The target is the arginine repressor from Francisellaceae.

Target sequence: MSNQDIEYDLQQLILSKEFSSQNDMCNILYQLGYKVSQSKVNRLLKKVGAIKVKNSKGILVYKIPNEPAPPMITDNIGSLITSIKANEVMVTIETAPGSAQLIARVLDYNKKSFEIIGIVAGDDTLFISPSSIKNINKLQKNIENFLLSK

Starting minibinder sequence: HLRPKPPDATAEELRQLTFEQGEPLYTPYPLYISATESSTREGIRRVAAGESVEDSRRAFSEVAQRYGMPREESDRRARRVVDWLAARKAAQ

Backbone model:
Amino acid sequence: MSNQDIEYDLQQLILSKEFSSQNDMCNILYQLGYKVSQSKVNRLLKKVGAIKVKNSKGILVYKIPNEPAPPMITDNIGSLITSIKANEVMVTIETAPGSAQLIARVLDYNKKSFEIIGIVAGDDTLFISPSSIKNINKLQKNIENFLLSK
Amino acid sequence: HLRPKPPDATAEELRQLTFEQGEPLYTPYPLYISATESSTREGIRRVAAGESVEDSRRAFSEVAQRYGMPREESDRRARRVVDWLAARKAAQ
Repeated sequence: MSNQDIEYDLQQLILSKEFSSQNDMCNILYQLGYKVSQSKVNRLLKKVGAIKVKNSKGILVYKIPNEPAPPMITDNIGSLITSIKANEVMVTIETAPGSAQLIARVLDYNKKSFEIIGIVAGDDTLFISPSSIKNINKLQKNIENFLLSK
Repeated sequence: HLRPKPPDATAEELRQLTFEQGEPLYTPYPLYISATESSTREGIRRVAAGESVEDSRRAFSEVAQRYGMPREESDRRARRVVDWLAARKAAQ
């Protein structure tokens, strides 16, 4: 059996079930026909990007993060924002250092609530391209209400 | 077809192992996004709760490291973000 087969099976196992023990994963891989040590399973876990995180019951289990969690608005992210301004064609938001990507993701996940074509974020600044410039001030106000709520 | 059936697997386990899985591939970039966002949210909570800059930095860095960010980078980001949050709170 090739290394690609064992990596795939390990990934599928972790995606389908929660494991807290590498030994349990070793046992299942052995039942699938692989001859692997726990040290090899540990190397495979690192190679596929598996990490230990707490599940809903508080137990540390192995997960492969496929996508980042959807950003939540509830943590007063408005405290990261220093300004929201519009000119005739776009809205610009200034943020704390290293925080523009977080604000951009929050807006992007809520894009259906806004008339936004696209968002570009740097380290502390993001630009928001509207679907139409004729309502730019309404867009700015809607973004302010969304991000600066208490 | 691609590999033999496990000898002791149940029918339900076999169905789960053969389900139509899309491309499952995890990449480091999604972890980096999670590390930066989760740690930043932790920093906001700690500073807003009145915790010390030192404690808030530590909590920030520990969250980032949980998602796989190297310790040196996690500590550096903690200083940038937590110190900024604390300074802004003190000015208000």

All structures and binding outcomes here are computed predictions, not measurements.

Under the swap Arg3Lys, the interface is predicted to become neither stronger nor weaker. In a binder loop, Arg3 rests against the target's Tyr8 and forms a salt bridge with its Asp9. Lysine keeps the charge but finds no lasting partner as the binder shifts, which suggests that these contacts add little. The starting design remains the baseline.

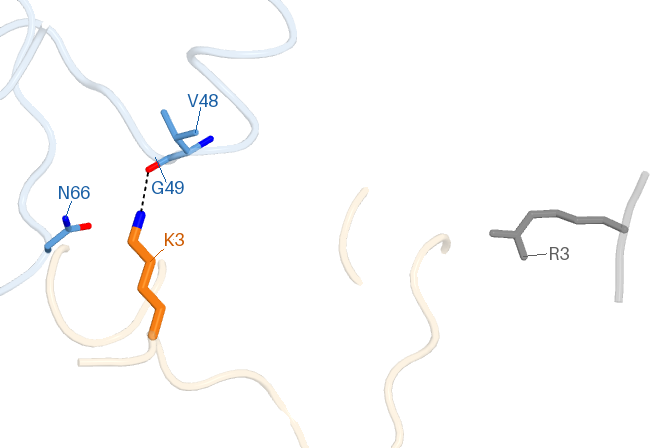
Arg3Lys, with the old side chain in gray, the new one in orange, and target residues Val48, Gly49 and Asn66 in blue. Each close-up shows one of several predicted models, with close polar atoms joined by dashes; the discussion ignores those that don't recur across predictions.

Leu17Val/Pro28Gly/Val81Leu seems to enhance predicted affinity. Binder positions 17, in a loop, and 28, in helix 2, have no persistent target contact before or after. In helix 4, Val81 only grazes the target's Pro97, while the larger leucine also brushes Leu80, Ala96 and Ser99 in a shifted pose. Better filling of this mostly nonpolar patch is plausible, but no single swap can take the credit. All three enter the baseline.

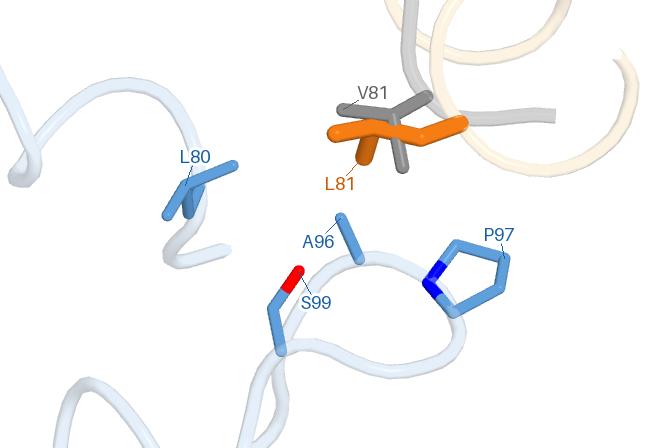
Val81Leu with target residues Leu80, Ala96, Pro97 and Ser99.

If Arg45Lys/Leu81Ser/Arg88Leu is tested, it is expected to come out far behind the baseline. The candidate cannot be placed reliably on the target. It removes the side chain through which binder Arg88 hydrogen-bonds to the backbone of target Ile81, puts a small polar serine beside a nonpolar patch, and alters helix 2 at a position with no regular target contact. Any of these could contribute, and none is kept.

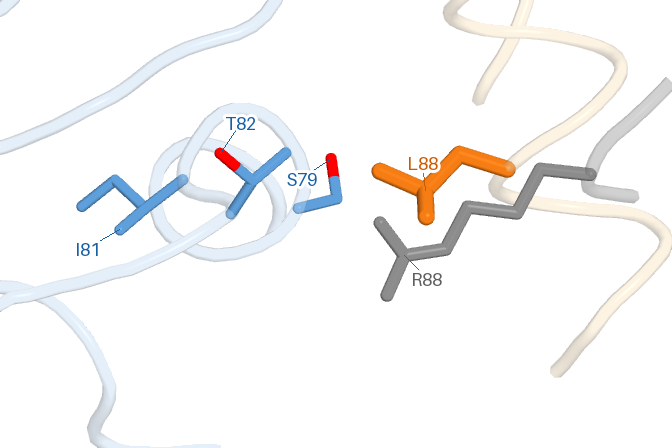
Arg88Leu with target residues Ser79, Ile81 and Thr82.

Within the binder, Arg45Phe sharply decreases predicted affinity for the target. Arg45 in helix 2 has no stable partner across the interface, yet an aromatic ring in its place leaves no dependable bound arrangement. The contacts do not explain this result, and arginine stays.

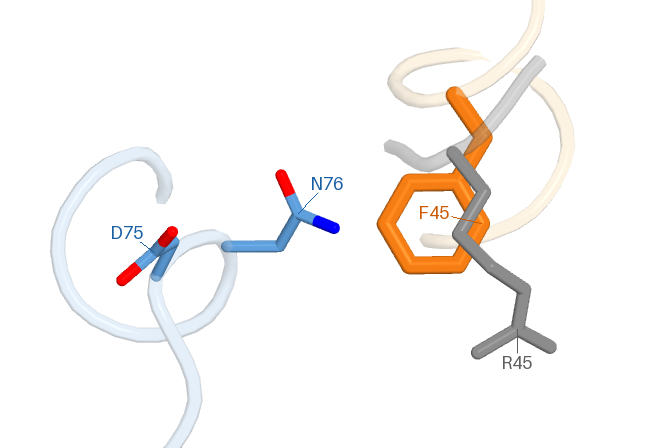
Arg45Phe with target residues Asp75 and Asn76.

Under Ile33Leu, the modelled interface becomes weaker. Ile33 in helix 2 lies against the target's Pro68 and Arg105, whereas leucine keeps only Arg105. As the binder shifts, its Pro30 leaves target Glu67 and Pro68, although its Ile44 gains target Asn76. Since the two side chains are the same size, isoleucine's branch near the backbone probably fits this surface better. The baseline keeps Ile33.

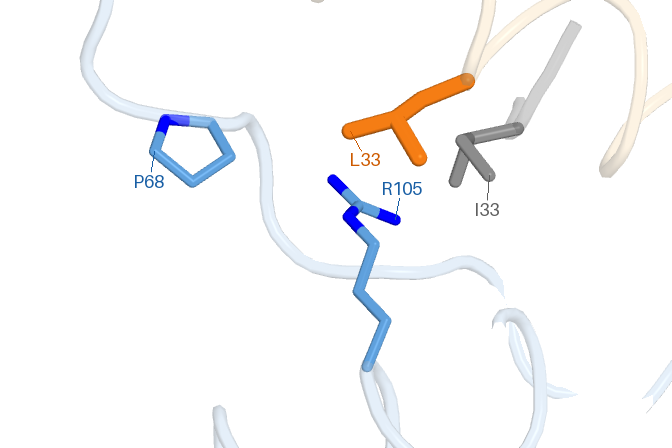
Ile33Leu with target residues Pro68 and Arg105.

Arg41Asn appears to diminish computed affinity. From helix 2, Arg41 hydrogen-bonds to the backbone of target Met72 and leans on Asp75. With asparagine the binder adopts a different pose, touching target Ile73 and Thr74 and bonding to the latter's backbone. A short polar side chain may be a poor substitute for the hydrocarbon stretch of arginine, even when it finds a hydrogen bond. The swap is dropped.

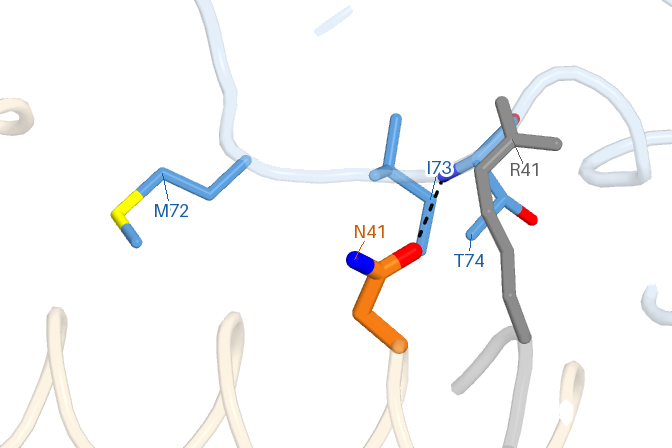
Arg41Asn with target residues Met72, Ile73 and Thr74.

In a test, Ile33Gly is predicted to fall behind the baseline. Glycine has no side chain to lay against the target's Pro68 and Arg105, and the candidate's position on the target becomes uncertain. Lost packing is a likely cause, and glycine's flexibility may also loosen helix 2. Isoleucine is retained.

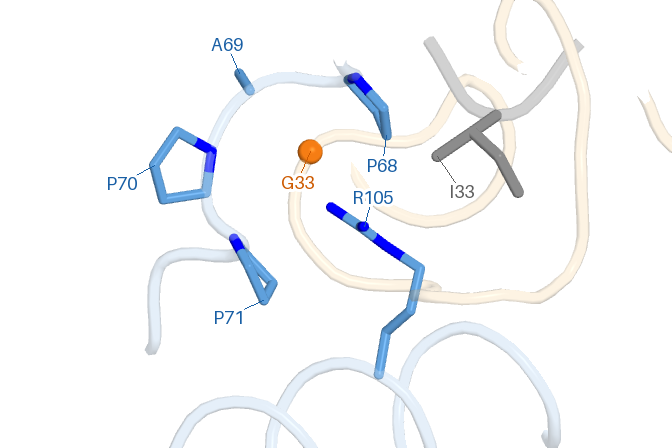
Ile33Gly with target residues Pro68 through Pro71 and Arg105.

The Pro30Ile swap increases the binder's predicted affinity. In helix 2, Pro30 touches the target's Asn66, Glu67 and Pro68, and isoleucine keeps the latter two. In the adjusted pose, binder Tyr29 meets and hydrogen-bonds to target Glu67, and binder Glu37 reaches target Pro71. Meanwhile, binder Leu31 leaves target Gly49, and binder Arg41 loses its bond to target Met72. The benefit may come from reseating the helix along this target loop. Ile30 joins the baseline.

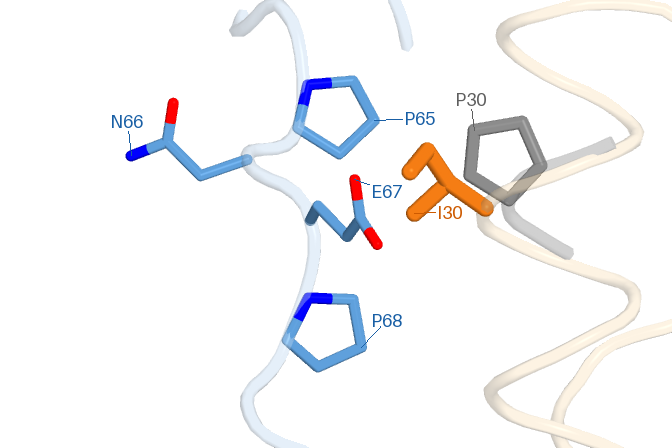
Pro30Ile with target residues Pro65, Asn66, Glu67 and Pro68.

Under Tyr29Arg, the interface is expected to stay about as strong. Helix 2 loses the tyrosine's packing and hydrogen bond with target Glu67, and arginine forms no lasting contact despite its complementary charge. Other changes may compensate: binder Arg41 bonds to the backbone of target Met72 and Thr74, and binder Ile44 meets target Ile77, though binder Glu37 leaves target Pro71. The baseline keeps tyrosine.

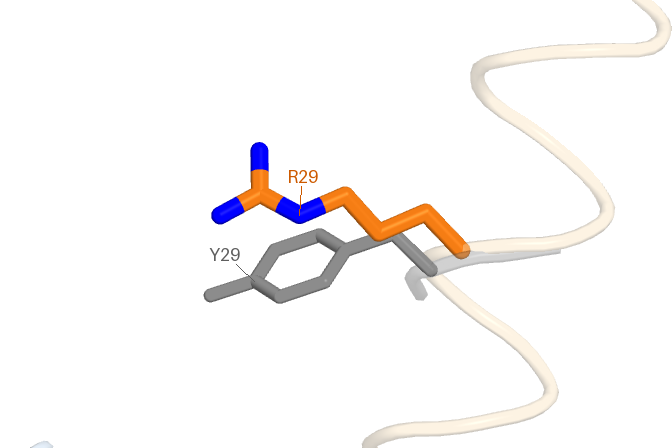
Tyr29Arg, with no target residue near enough to be drawn.

Gln16Glu/Ile33Gly/Arg80Glu seems to diminish predicted affinity greatly, and no trustworthy complex emerges. Gln16 in helix 1 has no regular target contact to lose. Binder Ile33, however, gives up the side chain that meets target Pro68 and Arg105, and the charge reversal in helix 4 rules out Arg80's salt bridge with target Asp123. Ile33Gly is already unfavorable alone, but this candidate cannot show what each of the others adds. The baseline is unchanged.

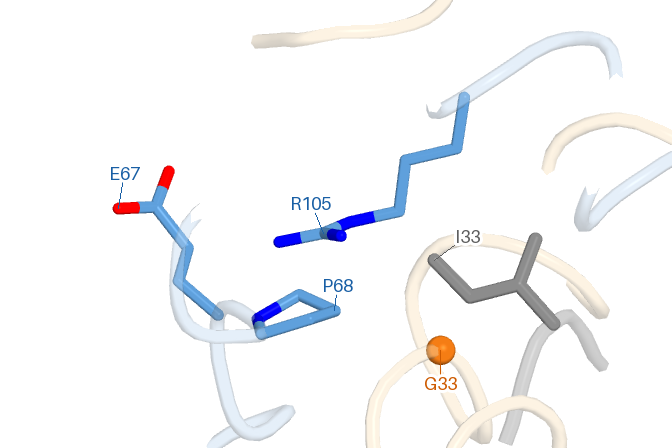
Ile33Gly with target residues Glu67, Pro68 and Arg105.

If Arg41Leu is tested, it is predicted to come out ahead of the baseline. Binder Arg41 at this stage lies against target Asp75 and forms a salt bridge with it. Leucine gives up the charge pair, still touches Asp75 and adds target Pro71 as the pose adjusts. Taken with the asparagine result, this suggests that nonpolar packing serves this part of helix 2 better than polar bonding. Leu41 is carried forward.

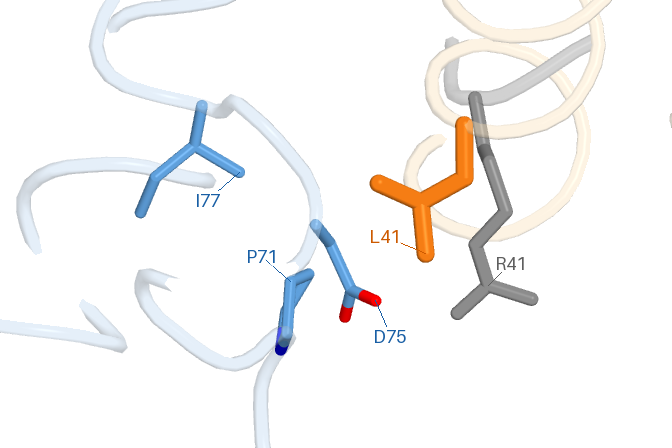
Arg41Leu with target residues Pro71, Asp75 and Ile77.

Within the binder, Glu37Asp decreases computed affinity. Glu37 in helix 2 fits against the target's Pro71, Leu102 and Arg105 and forms a salt bridge with that arginine. Aspartate, one methylene shorter, keeps the bridge and the first two contacts in a shifted pose but no longer packs against Arg105. Reach therefore seems to matter even with the charge preserved, and glutamate stays.

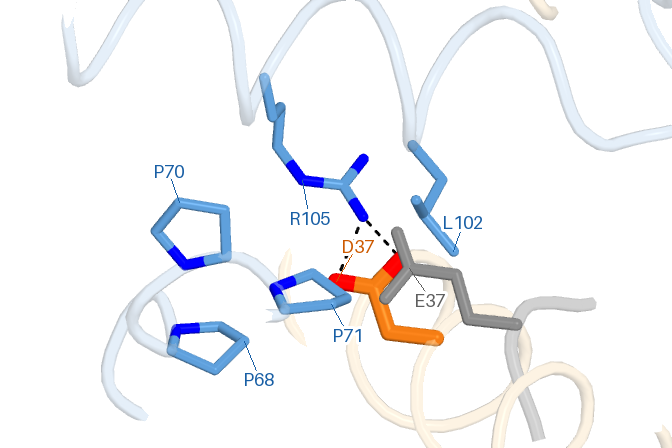
Glu37Asp with target residues Pro68, Pro70, Pro71, Leu102 and Arg105.

Under Arg88Met, the interface is predicted to become much weaker. From helix 4, Arg88 hydrogen-bonds to the backbone of target Ser79 and Ile81. Methionine is also long and flexible, but its side chain cannot donate hydrogen bonds, and it has no stable contact in the shifted complex. Those bonds probably anchor this part of the helix. Arg88 remains in the baseline.

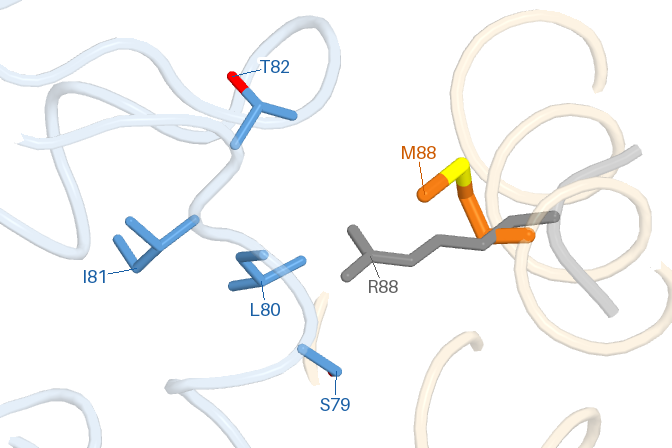
Arg88Met with target residues Ser79, Leu80, Ile81 and Thr82.

Gly28Pro, which restores the starting residue, appears to enhance modelled affinity. Neither residue holds a target contact, so the effect is presumably indirect, perhaps through proline stiffening the backbone early in helix 2. The binder moves so that its Phe19 meets target Ile51 and its Ile30 leaves target Glu67. The result hints that Pro28Gly was not the helpful member of the earlier triple swap. Pro28 returns to the baseline.

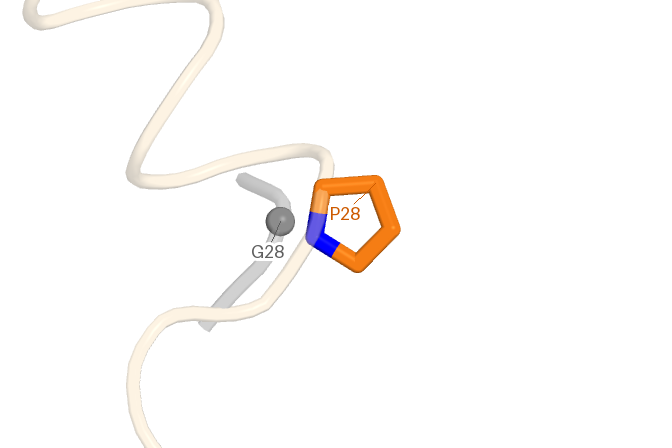
Gly28Pro, with no target residue close enough to be shown.

If tested, Arg80Tyr is expected to trail the baseline. Arg80 in helix 4 rests on target Pro97 and pairs with target Asp123. Tyrosine only skims Pro97, and in the shifted pose binder Tyr29 stops packing against target Glu67. The rigid ring may sit poorly here, though this candidate alone cannot tell which change matters. It is set aside.

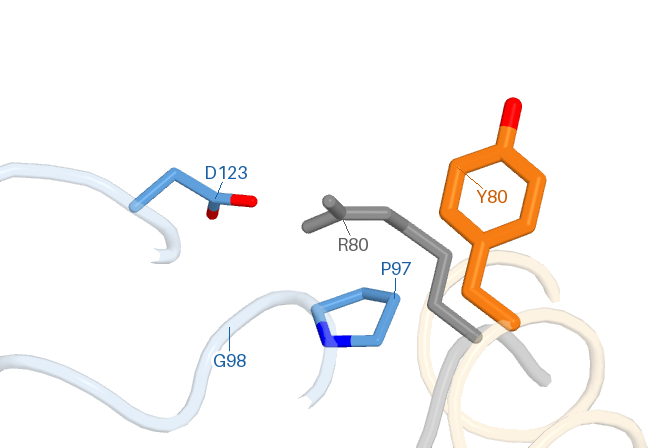
Arg80Tyr with target residues Pro97, Gly98 and Asp123.

The Arg80Glu swap leaves the binder's predicted affinity about the same. Glutamate likewise loses the bridge to target Asp123 and makes only glancing contact with Pro97, so the missing bridge alone is unlikely to explain the tyrosine result. Repositioning may compensate: binder Phe19 trades target Ile51 for Lys63, and binder Leu25 gains target Val53, although binder Arg3 approaches the like charge of target Arg105. The baseline retains arginine.

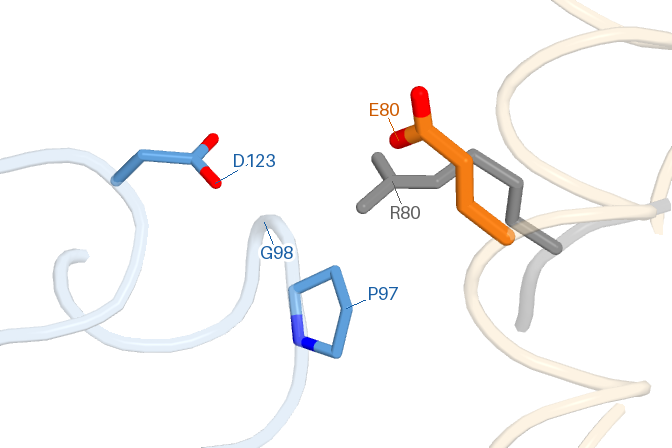
Arg80Glu with target residues Pro97, Gly98 and Asp123.

Under Leu2Ile/Glu37Lys/Arg88Met, the computed interface becomes far weaker, with no well-defined binding position. Leu2, in a binder loop, has only faint contact with target Asn66 and Glu67. Lysine at binder position 37 puts a positive charge where glutamate pairs with target Arg105, and methionine removes the backbone bonds made by binder Arg88. Arg88Met is very costly alone, so the share of the other swaps is unknown. None is adopted.

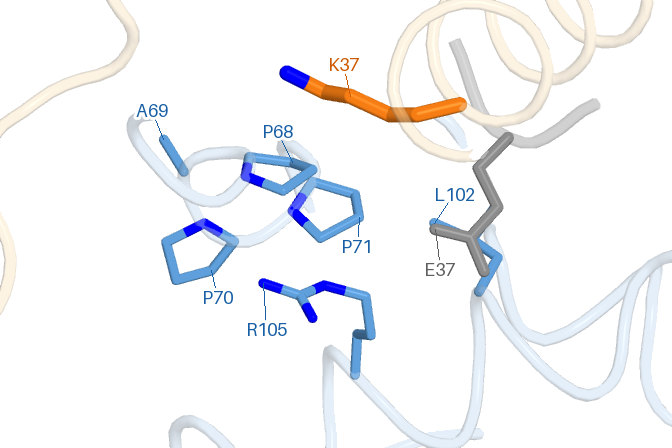
Glu37Lys with target residues Pro68 through Pro71, Leu102 and Arg105.

Leu2Thr/Leu25Ile/Glu37Lys seems to diminish predicted affinity severely. The binder cannot be placed with confidence, even with its Arg88 intact. Repulsion between binder Lys37 and target Arg105 is a reasonable suspect. However, the loop swaps also alter binder Leu25, which rests on target Pro65, and binder Leu2, which grazes target Asn66 and Glu67, so the cause is not isolated. The baseline stands.

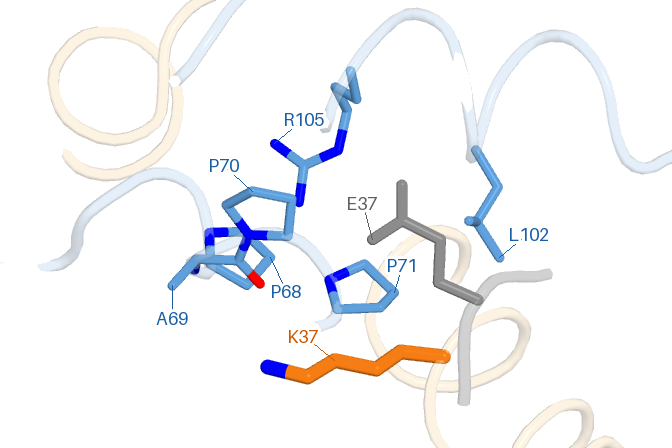
Glu37Lys alongside the target's Pro68 through Pro71, Leu102 and Arg105.

The best design overall is the baseline reached with Gly28Pro. It differs from the start by Leu17Val/Pro30Ile/Arg41Leu/Val81Leu, has a confidently modelled interface, and is predicted to bind far better.

Final minibinder sequence: HLRPKPPDATAEELRQVTFEQGEPLYTPYILYISATESSTLEGIRRVAAGESVEDSRRAFSEVAQRYGMPREESDRRARRLVDWLAARKAAQ

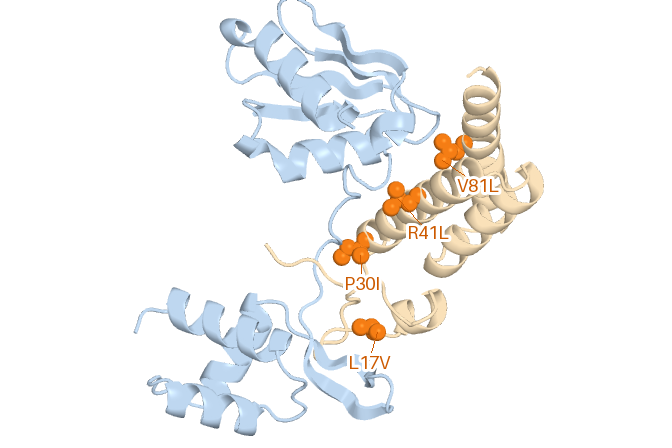
The whole final complex, with the target in pale blue, the binder in pale orange, and side chains that differ from the start as orange spheres.

The predictions favor a binder that holds this target with two helices. Helix 2 follows the target's proline-rich loop and the neighboring Leu102 and Arg105. It does best with isoleucine at binder positions 30 and 33, against target Pro68, and nonpolar leucine at 41, against target Pro71 and Asp75. At binder position 37, glutamate offers both the charge and the length to engage target Arg105. Binder Thr40 and Ile44 extend this face onto target Leu80, though neither is varied.

On helix 4, the predictions strongly favor arginine at 88, donating hydrogen bonds to the backbone of target Ser79 and Ile81. Binder Trp84, also never varied, covers target Leu80, Thr82, Ala96 and Pro97. The binder's Leu81 and its loop residue Val17, which ends up against target Val53, are supported only as part of a combined swap. There is more latitude at binder positions 3, 29 and 80, where lysine, arginine and glutamate, respectively, each leave predicted binding about level.

The predictions argue against leucine or glycine at binder position 33, a shorter acid and probably a positive charge at 37, asparagine at 41, tyrosine at 80 and a nonpolar side chain at 88. They also prefer proline to glycine at 28 and arginine to phenylalanine at 45, so even positions with no lasting target contact deserve care.